Redesigning a helical binder against a mixed greasy and charged face of an SGNH/GDSL hydrolase

The target is an SGNH/GDSL hydrolase family protein from Pseudomonadota, and the sequence used here may be only one domain of it. The site poses a mixed chemical problem. Most of it is helical surface, where a tryptophan, a methionine and a histidine offer greasy and aromatic area, but arginines and a glutamate sit among them. A binder has to cover the greasy part closely while giving the charged groups suitable partners. Everything below, structures and outcomes alike, is computed: the effect of each edit is judged from a modelled complex, not from an experiment.

Target sequence: MIPVPCLILGDSHAEATATAVRNVAGQRCAVITKRGASSSAILKQTPTIAYGGVVISAGTNDADNPDLAYNLNAIRGRFRAGRVVWLMPYNREAAMTVQWVAHRWGDRVIDLAWARARKDGVHCMSYSWVARSVLRAGYVVPLHVAR

Starting binder sequence: NDKEEDELYKYLIKKLRKFKEQLKKLDKDKDPKEQEKELLKEDLKDVKEYAKKVDNEEFKEFAIEILKNYFISLIEQVKKK

A model of the two together, with the target as the first chain:
């Protein structure tokens, strides 16, 4: 059985990243995203199969959840993957929690706060830079050579 | 170990929340940059003292550098108004 090459999982950041990857190079990832999703909602949608690479975004919509770290660990434990990167939200408490969980699993992070947020303080102005990062590092599989 | 790591995480989150609240309470009649600089210096000093209790050198360095970067990021977010 050939595993699914990649997964893009999570909230609106993951959704926007999936759109940006498709626009840059096309992609063959499973895309399981829901705008506004809490970490518990994302956990419920997390598959239990193996992936080559995974891009995850969670924590934006329940940054003050005392169970956030527990839920992120549970999400990560649902699947096996060759490489995983987490998108760190703009909220600094949620970002620290994501970074801590990623560190414990040996995963990588991309801090969305490197880019200026939209007026809502929550979303990037553009996700093309995220898409290029995950394509270059091999977390997602393109349909054609990225430009 | 897992227990020490969990206690460090809880400490870091607590310090980040404290720093965020301290930024909200800055004196409007004084230079905000000087107050932010002094607050950063004081809170990082406390974190470095706590980190001396952490046996794992990699976690110690991780905690100090990470928290410093998050403090700076909070300062930048307050400036957005």
């Amino acid at each position: 059985m050939i595993p699914v090459p990649c997964l893009i999982l999570g909230d609106s950041h993951a959704e926007a990243t999936a759109t940006a990857v498709r626009n840059v190079a096309g992609q063959r990832c499973a895309v399981i995203t829901k705008r506004g999703a809490s970490s518990s909602a994302i956990l419920k949608q997390t598959p239990t199969i193996a992936y080559g690479g995974v891009v995850i975004s969670a924590g934006t919509n329940d940054a003050d959840n005392p169970d956030l770290a527990y839920n992120l660990n549970a999400i990560r434990g649902r699947f096996r993957a060759g490489r995983v990167v987490w998108l760190m939200p703009y909220n600094r408490e949620a970002a620290m929690t994501v970074q801590w969980v990623a560190h414990r699993w040996g995963d990588r992070v991309i801090d969305l706060a490197w880019a200026r947020a939209r007026k809502d303080g929550v979303h990037c102005m553009s996700y093309s830079w995220v898409a290029r990062s995950v394509l270059r590092a091999g977390y997602v599989v393109p349909l054609h050579v990225a430009r | 170990n897992d227990k020490e790591e969990d206690e460090l995480y809880k400490y870091l989150i607590k310090k980040l929340r404290k720093f965020k609240e301290q930024l909200k309470k800055l004196d409007k009649d004084k230079d905000p940059k000087e107050q932010e600089k002094e607050l950063l210096k004081e809170d990082l000093k406390d974190v470095k003292e706590y980190a001396k209790k952490v046996d794992n050198e990699e976690f110690k360095e991780f905690a100090i550098e990470i928290l410093k970067n998050y403090f700076i990021s909070l300062i930048e977010q307050v400036k957005k108004k």

The binder is an 81-residue minibinder that uses two of its helices, the first and the third. On helix 1, D2, E5 and D6 form salt bridges with target R104, L8, Y9 and L12 lie against target W100, I13 and L16 cover target M96, and R17 pairs with target E93. On helix 3, F59 and F62 meet target H103, I66 touches target Q99, L67 sits on target M96, and Y70, S73, L74 and Q77 gather around target R92. This design is the first reference.

The first variant combines L16K and F62L. In the reference, L16 packs against target R92, E93 and M96 from helix 1, while F62 on helix 3 covers target Q99, W100 and H103. The pair is predicted to be strongly deleterious, and the reference stands. The model gives no reliable placement for the variant, so new contacts cannot be read. A likely factor is that lysine puts a charge where a greasy side chain had been packed, though the loss of the F62 ring may matter as much.

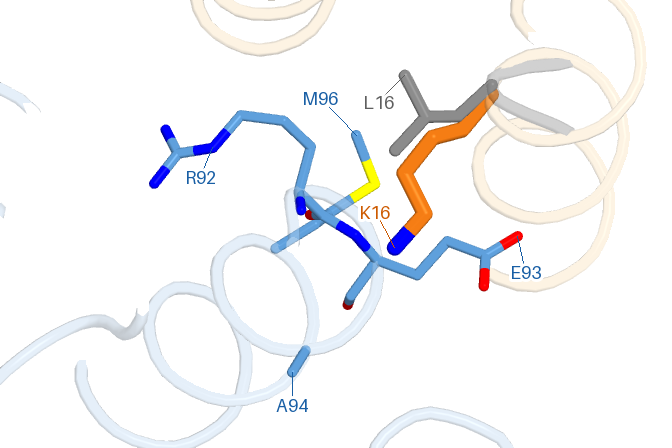
Close-up of L16K, laid onto the earlier design's pose, with the old side chain in gray, the new one in orange and target residues R92, E93, A94 and M96 in blue. These views use one predicted model apiece and draw its polar contacts as dashes; a bond that most other predictions lack is treated as absent in the text.

Next come F62I and L74G. F62 has the contacts just described, and L74, further along helix 3, packs on target R92. This variant ranks lower than the reference, which is kept. I62 still reaches target W100 and H103 but loses Q99, and G74 makes only marginal contact with R92. Contacts also vanish elsewhere, including the D6 salt bridge with target R104 and the F59 packing on H103. S73 gains a hydrogen bond to R92, which does not make up the difference. Both edits remove side-chain bulk, which probably leaves the surface less well covered.

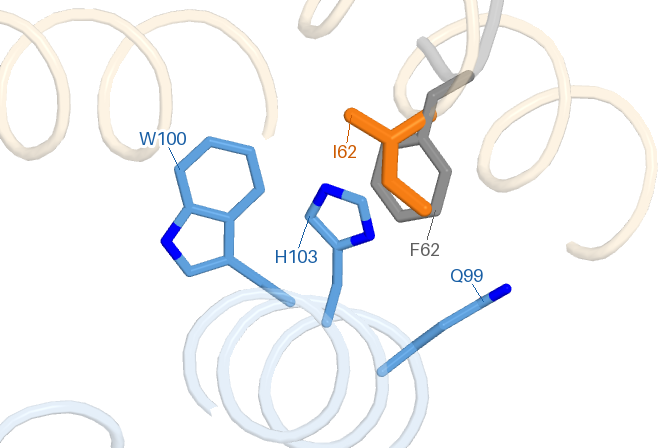
Close-up of F62I, with target residues Q99, W100 and H103.

I13V and I66V each trim one carbon from a greasy side chain. I13 packs on target M96 from helix 1, and I66 packs on target Q99 from helix 3. Small as the edits look, the variant is a much poorer predicted binder, and the reference is unchanged. No dependable pose comes back, so the contacts do not explain the size of the drop. It may be that both positions need their full length to fill the interface.

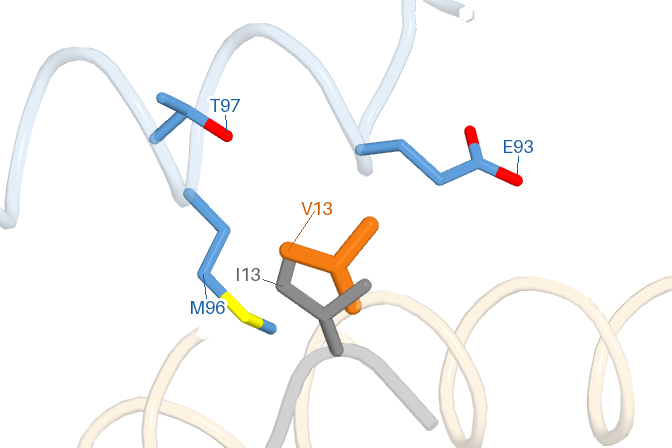
Close-up of I13V, with target residues E93, M96 and T97.

Y9F and R17K are both conservative. Y9 packs on target A69, T97 and W100 and hydrogen-bonds to T97, and R17 packs on target E93 and forms a salt bridge with it. Together the edits are predicted to be neutral, and they are not carried forward. F9 gives up the hydrogen bond and the A69 contact but adds packing on target M96. K17 still lies against E93, without a modelled salt bridge, and L12 loses its contact with W100. The greasy gain and the polar losses seem to cancel out.

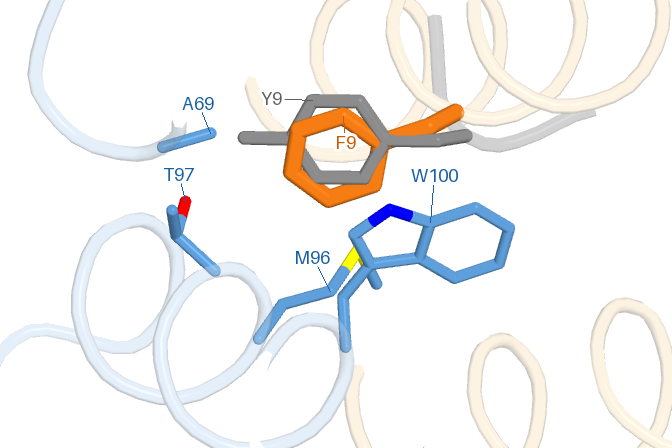
Close-up of Y9F, with target residues A69, M96, T97 and W100.

In the variant with E5W and L74S, the first edit replaces an acid that forms a salt bridge with target R104, and the second replaces a leucine that packs on target R92. Predicted binding is severely impaired, so the reference stays. The complex is not modelled with any confidence. Losing a negative charge that faces an arginine is a plausible contributor, as is the smaller, more polar side chain at position 74, and the two cannot be separated.

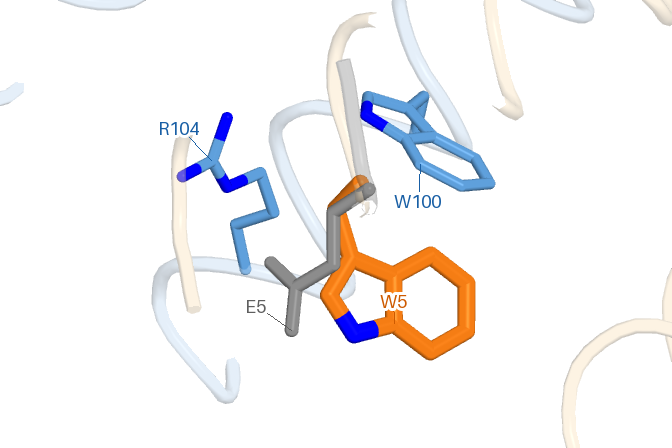
Close-up of E5W, laid onto the earlier design's pose, with target residues W100 and R104.

L8A and I13A both fall on helix 1, where L8 packs on target W100 and I13 on target M96. The variant ranks far lower, and neither edit is kept. Its pose is too uncertain to interpret. Alanine has much less greasy surface than leucine or isoleucine, so the likely cost is lost cover over W100 and M96 together.

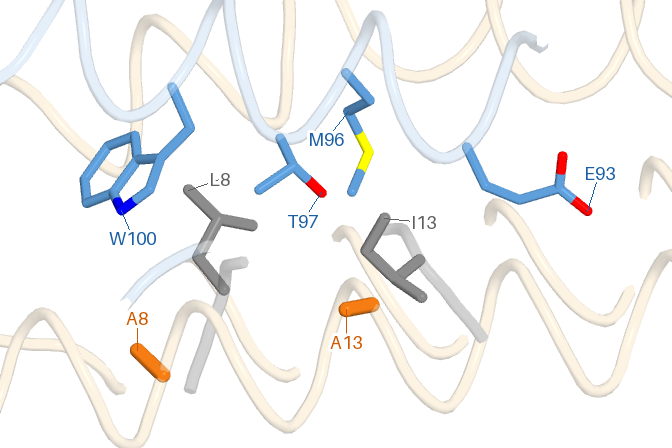
Close-up of L8A and I13A, with target residues E93, M96, T97 and W100.

L12F and L16S pull in opposite directions, one adding an aromatic ring and the other leaving a small polar side chain. L12 packs on target W100, and L16 on target R92, E93 and M96. The outcome is a large predicted loss, and the reference holds. Again there is no trustworthy placement. Serine cannot replace the greasy area of L16, which probably hurts. Whether phenylalanine at position 12 helps or harms on its own remains unknown.

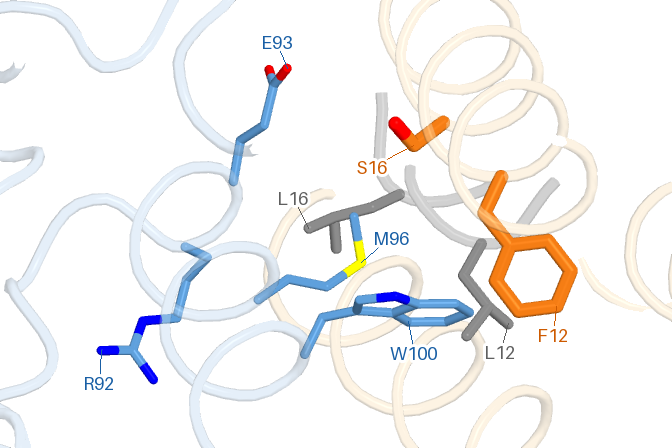
Close-up of L12F and L16S, with target residues R92, E93, M96 and W100.

Y9K and L67H bring polar groups to both helices. Y9 makes the packing and hydrogen-bond contacts given earlier, and L67 packs on target M96 from helix 3. The variant is expected to reduce affinity, by a plain rather than an extreme margin, and the reference is retained. The modelled arrangement is not firm enough to show new contacts. Lysine has no ring to lay against target W100, and histidine is more polar than the leucine it replaces, so either edit could weaken the greasy contact.

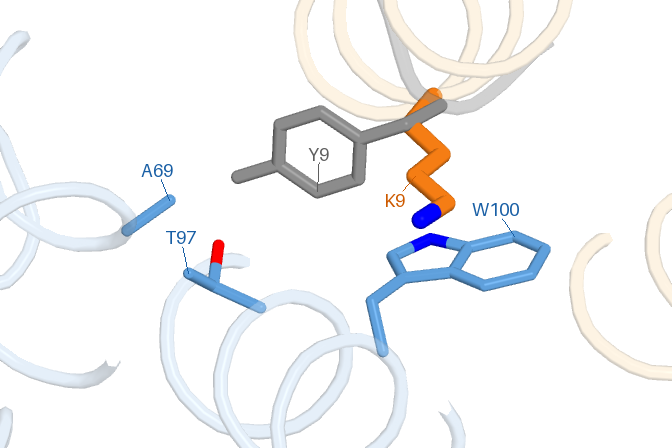
Close-up of Y9K, with target residues A69, T97 and W100.

E5R reverses the charge at a position that pairs with target R104, and L12I reshapes a leucine that packs on target W100. The pair makes a poorer predicted binder, so neither edit is adopted. Here the pose is readable. R5 lies against target W100 and R104, I12 touches both M96 and W100, and Y9 gains M96. Yet the salt bridges from positions 5 and 6 to R104 are gone. Placing one arginine beside another is a reasonable explanation for part of the loss.

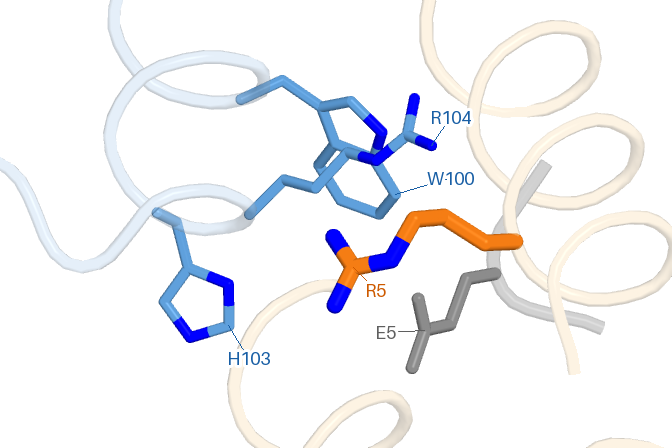
Close-up of E5R, with target residues W100, H103 and R104.

With Y9V and F62N, both edits remove an aromatic ring. Y9 packs on target A69, T97 and W100 and bonds to T97, while F62 packs on Q99, W100 and H103. Predicted binding falls sharply, and the reference does not change. No settled pose is available. Both rings lie against target W100, so losing them together probably strips much of the cover from that tryptophan.

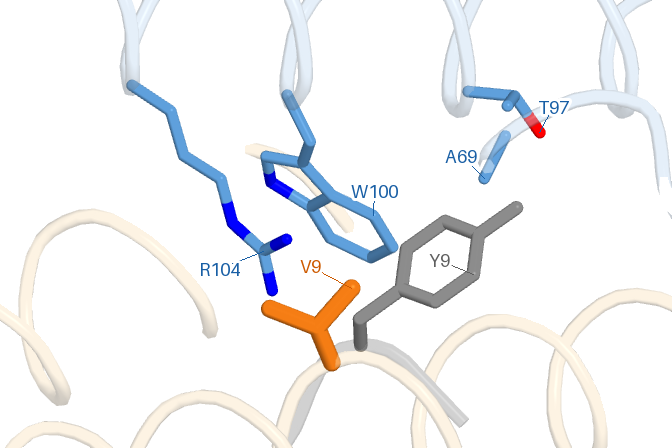
Close-up of Y9V, with target residues A69, T97, W100 and R104.

L12H comes with R17K. L12 packs on target W100, and R17 packs on and forms a salt bridge with target E93. The variant is predicted to be highly deleterious and is set aside. Its contacts cannot be read with confidence. Since R17K was also present in the neutral variant with Y9F, suspicion falls more on L12H, which puts a polar ring in place of a greasy side chain.

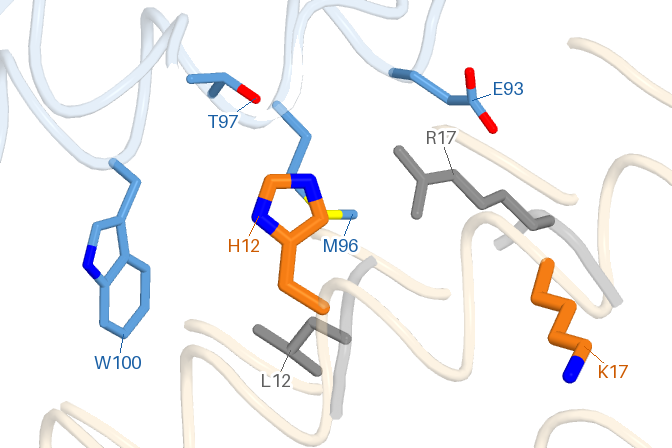
Close-up of L12H and R17K, laid onto the earlier design's pose, with target residues E93, M96, T97 and W100.

E5R returns, this time with I13M. E5 forms its salt bridge with target R104, and I13 packs on target M96. This variant is predicted to be beneficial and becomes the new reference, so R5 and M13 are carried forward. M13 keeps M96 and adds packing on target E93, while R5 packs on W100 and hydrogen-bonds to H103. K20 gains a salt bridge with E93, though D6 loses its own with R104. Because E5R also appears in a variant that ranks lower, the longer methionine side chain may be the more helpful edit, but neither has been tested alone.

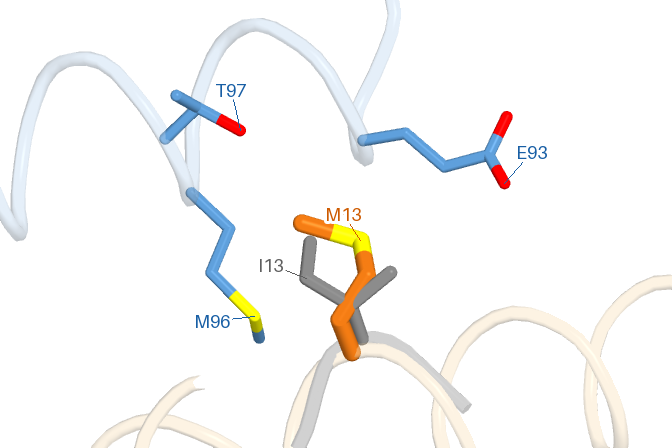
Close-up of I13M, with target residues E93, M96 and T97.

Against this new reference, L16Q and F62L are combined. L16 still packs on target R92, E93 and M96, and F62 now packs on W100 and H103. The variant ranks far below the reference, which stays. Its pose is unreliable. Glutamine is similar in size to leucine but polar, so the greasy match to M96 is probably what suffers at position 16. F62L again takes away a ring.

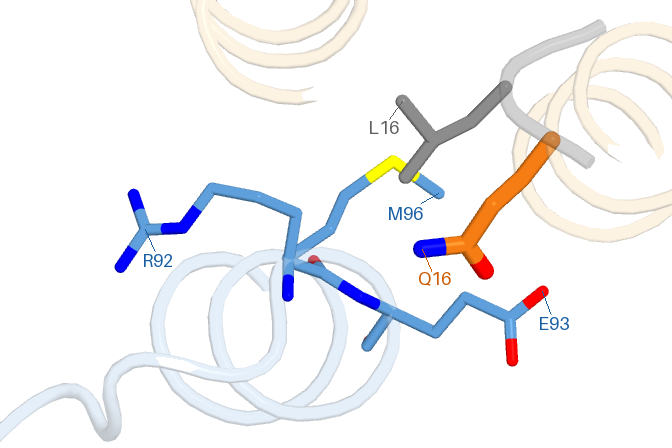
Close-up of L16Q, with target residues R92, E93 and M96.

F62W enlarges the ring that packs on target W100 and H103, and Y70G deletes the side chain of the best-connected residue on helix 3. Y70 packs on target M88, R92, A95, M96 and Q99, and hydrogen-bonds to Q99 and to the backbone of A95 and M96. A steep loss is predicted, with no change to the reference. The model does not settle on a pose. Glycine can supply none of the tyrosine's side-chain contacts, which is the simplest explanation, and it leaves F62W unjudged.

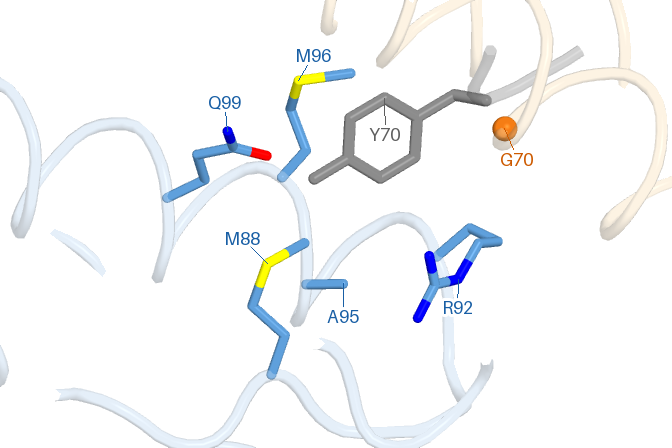
Close-up of Y70G, with target residues M88, R92, A95, M96 and Q99.

Y70K is paired with L74V. Y70 has the broad set of contacts just listed, and L74 packs on target R92. This combination, too, is expected to reduce affinity greatly, and the reference remains. No interpretable contacts emerge. Lysine lacks the aromatic ring and brings a positive charge close to target R92, which likely disfavors it. The milder L74V cannot be assessed separately.

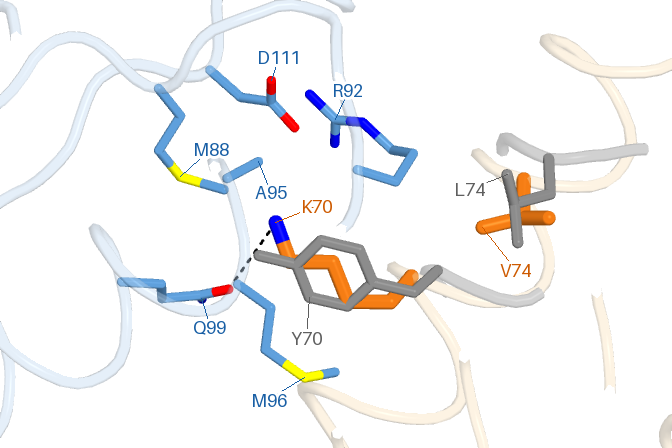
Close-up of Y70K and L74V, with target residues M88, R92, A95, M96, Q99 and D111.

Y9F comes back alongside I66L. Y9 packs on target T97 and W100 and hydrogen-bonds to T97, and I66 packs on target Q99. The variant is a far better predicted binder, so F9 and L66 join the reference. F9 drops the hydrogen bond but adds target M96, and L66 now touches M96 and W100 as well as Q99. F59 also gains W100, while L12 loses M96, L16 loses R92 and Y70 loses one backbone hydrogen bond. Y9F was neutral in its earlier pairing, which hints that I66L matters here, but the backgrounds differ and the credit stays shared.

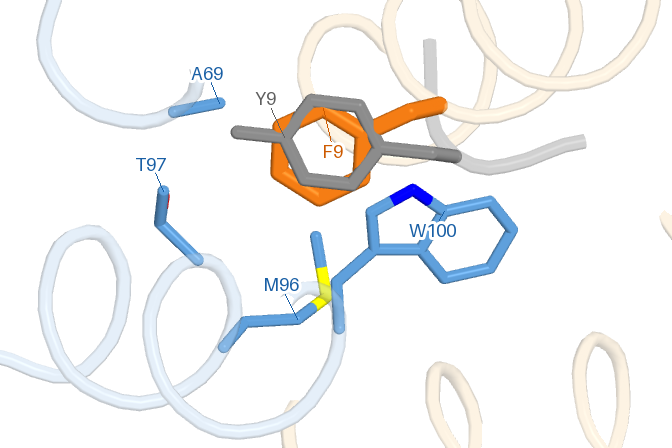
Close-up of Y9F, with target residues A69, M96, T97 and W100.

L66Q and Q77I exchange greasy for polar at one end of helix 3 and polar for greasy at the other. L66 packs on target M96, Q99 and W100, while Q77 packs on R92 and hydrogen-bonds to the backbone of Y90. Predicted binding is badly impaired, and the reference is kept. Q66 holds on to Q99, with a hydrogen bond, but leaves M96 and W100. I77 still packs on R92 without the bond to Y90, and D2 loses its salt bridge with R104. The new polar contact evidently does not repay the lost greasy ones in the model.

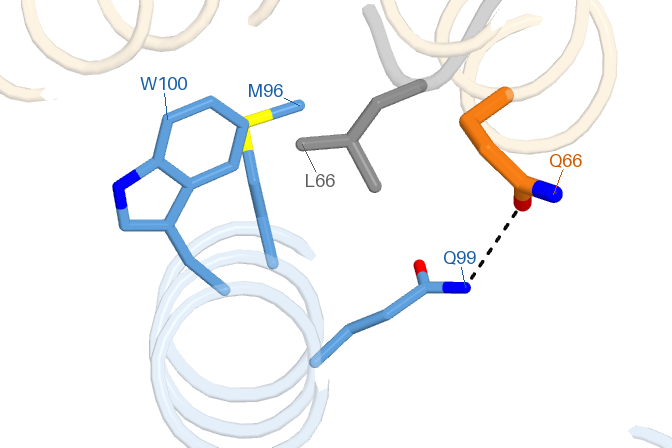
Close-up of L66Q, with target residues M96, Q99 and W100.

In the variant with F59M and L66V, F59 starts out packed on target W100 and H103, and L66 on M96, Q99 and W100. It ranks much lower, leaving the reference in place. The binder shifts on the target: M59 finds no stable partner, V66 only grazes M96 and Q99, and L8 lets go of W100. New contacts from R5, D6 and F9 do not compensate. The shorter valine and the missing ring probably both loosen the cover over W100.

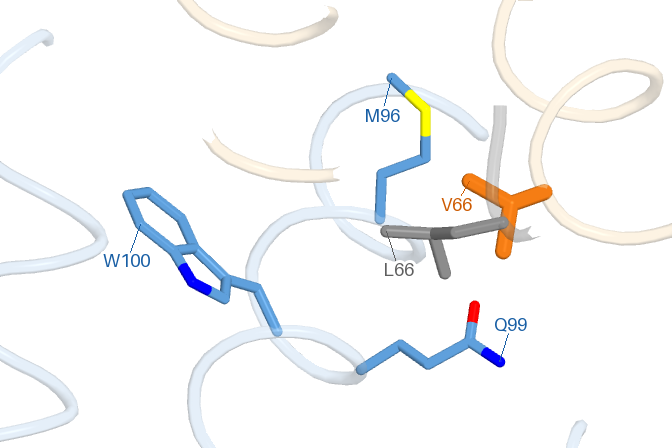
Close-up of L66V, with target residues M96, Q99 and W100.

F9I and L67V keep both positions greasy. F9 packs on target M96, T97 and W100, and L67 on M96. Even so, the variant is predicted to be strongly deleterious, and the reference is unchanged. It has no dependable pose. Isoleucine lacks the flat ring that phenylalanine offers to W100, and valine is smaller than leucine, so greasy character alone does not seem to be enough.

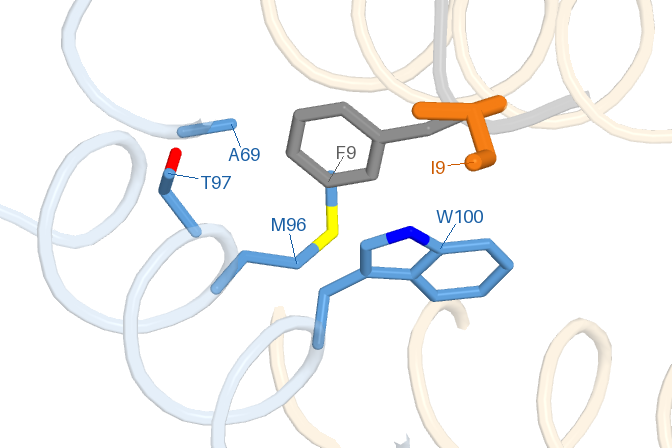
Close-up of F9I, laid onto the earlier design's pose, with target residues A69, M96, T97 and W100.

The best design overall is therefore the reference that carries E5R, Y9F, I13M and I66L. It ranks far above the starting binder, and its interface is modelled with confidence.

Final binder sequence: NDKERDELFKYLMKKLRKFKEQLKKLDKDKDPKEQEKELLKEDLKDVKEYAKKVDNEEFKEFAIELLKNYFISLIEQVKKK

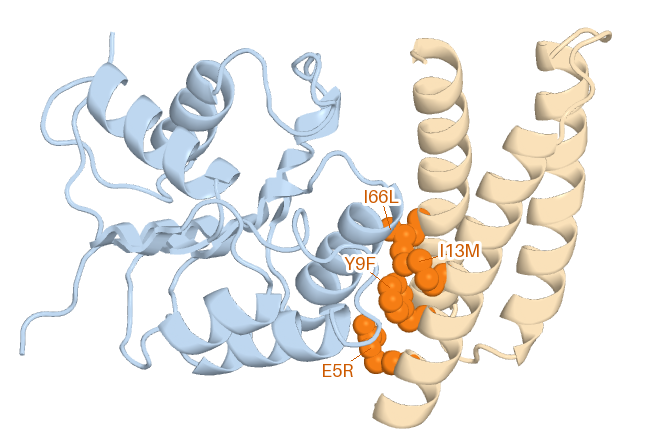
The whole final complex, with the target in pale blue, the binder in pale orange and the side chains that differ from the start as orange spheres.

What this target appears to want is a continuous greasy and aromatic cover over W100 and M96, with polar partners around its edge. On helix 1, the predictions favor an aromatic side chain at position 9: phenylalanine appears in the best design, while lysine, valine and isoleucine all occur in variants that rank lower. Position 13 favors methionine over isoleucine, with valine and alanine in losing pairs. Leucine is the safest choice at positions 8, 12 and 16, and at 16 every polar or charged replacement comes with a large predicted loss.

On helix 3, phenylalanine is best kept at 59 and 62. At 62, leucine, isoleucine, asparagine and tryptophan all appear only in poorer variants, although always with a second edit. Position 66 favors leucine, which reaches M96, Q99 and W100 together, over valine or glutamine. Leucine also remains the choice at 67 and 74, and Y70 should stay, since it combines broad packing with hydrogen bonds.

Around the edge, R17 and K20 suit the negative charge of E93, D2 suits R104, and Q77 can bond to the backbone of Y90. Position 5 is less certain: arginine is in the best design, yet it also occurs in a losing pair and makes no notable contact in the final model. The main things to avoid are polar or shortened side chains over M96 and W100, and the loss of aromatic rings near W100. Because every variant changes two residues at once, these preferences describe combinations more firmly than single edits, and only an experiment can show whether the design binds.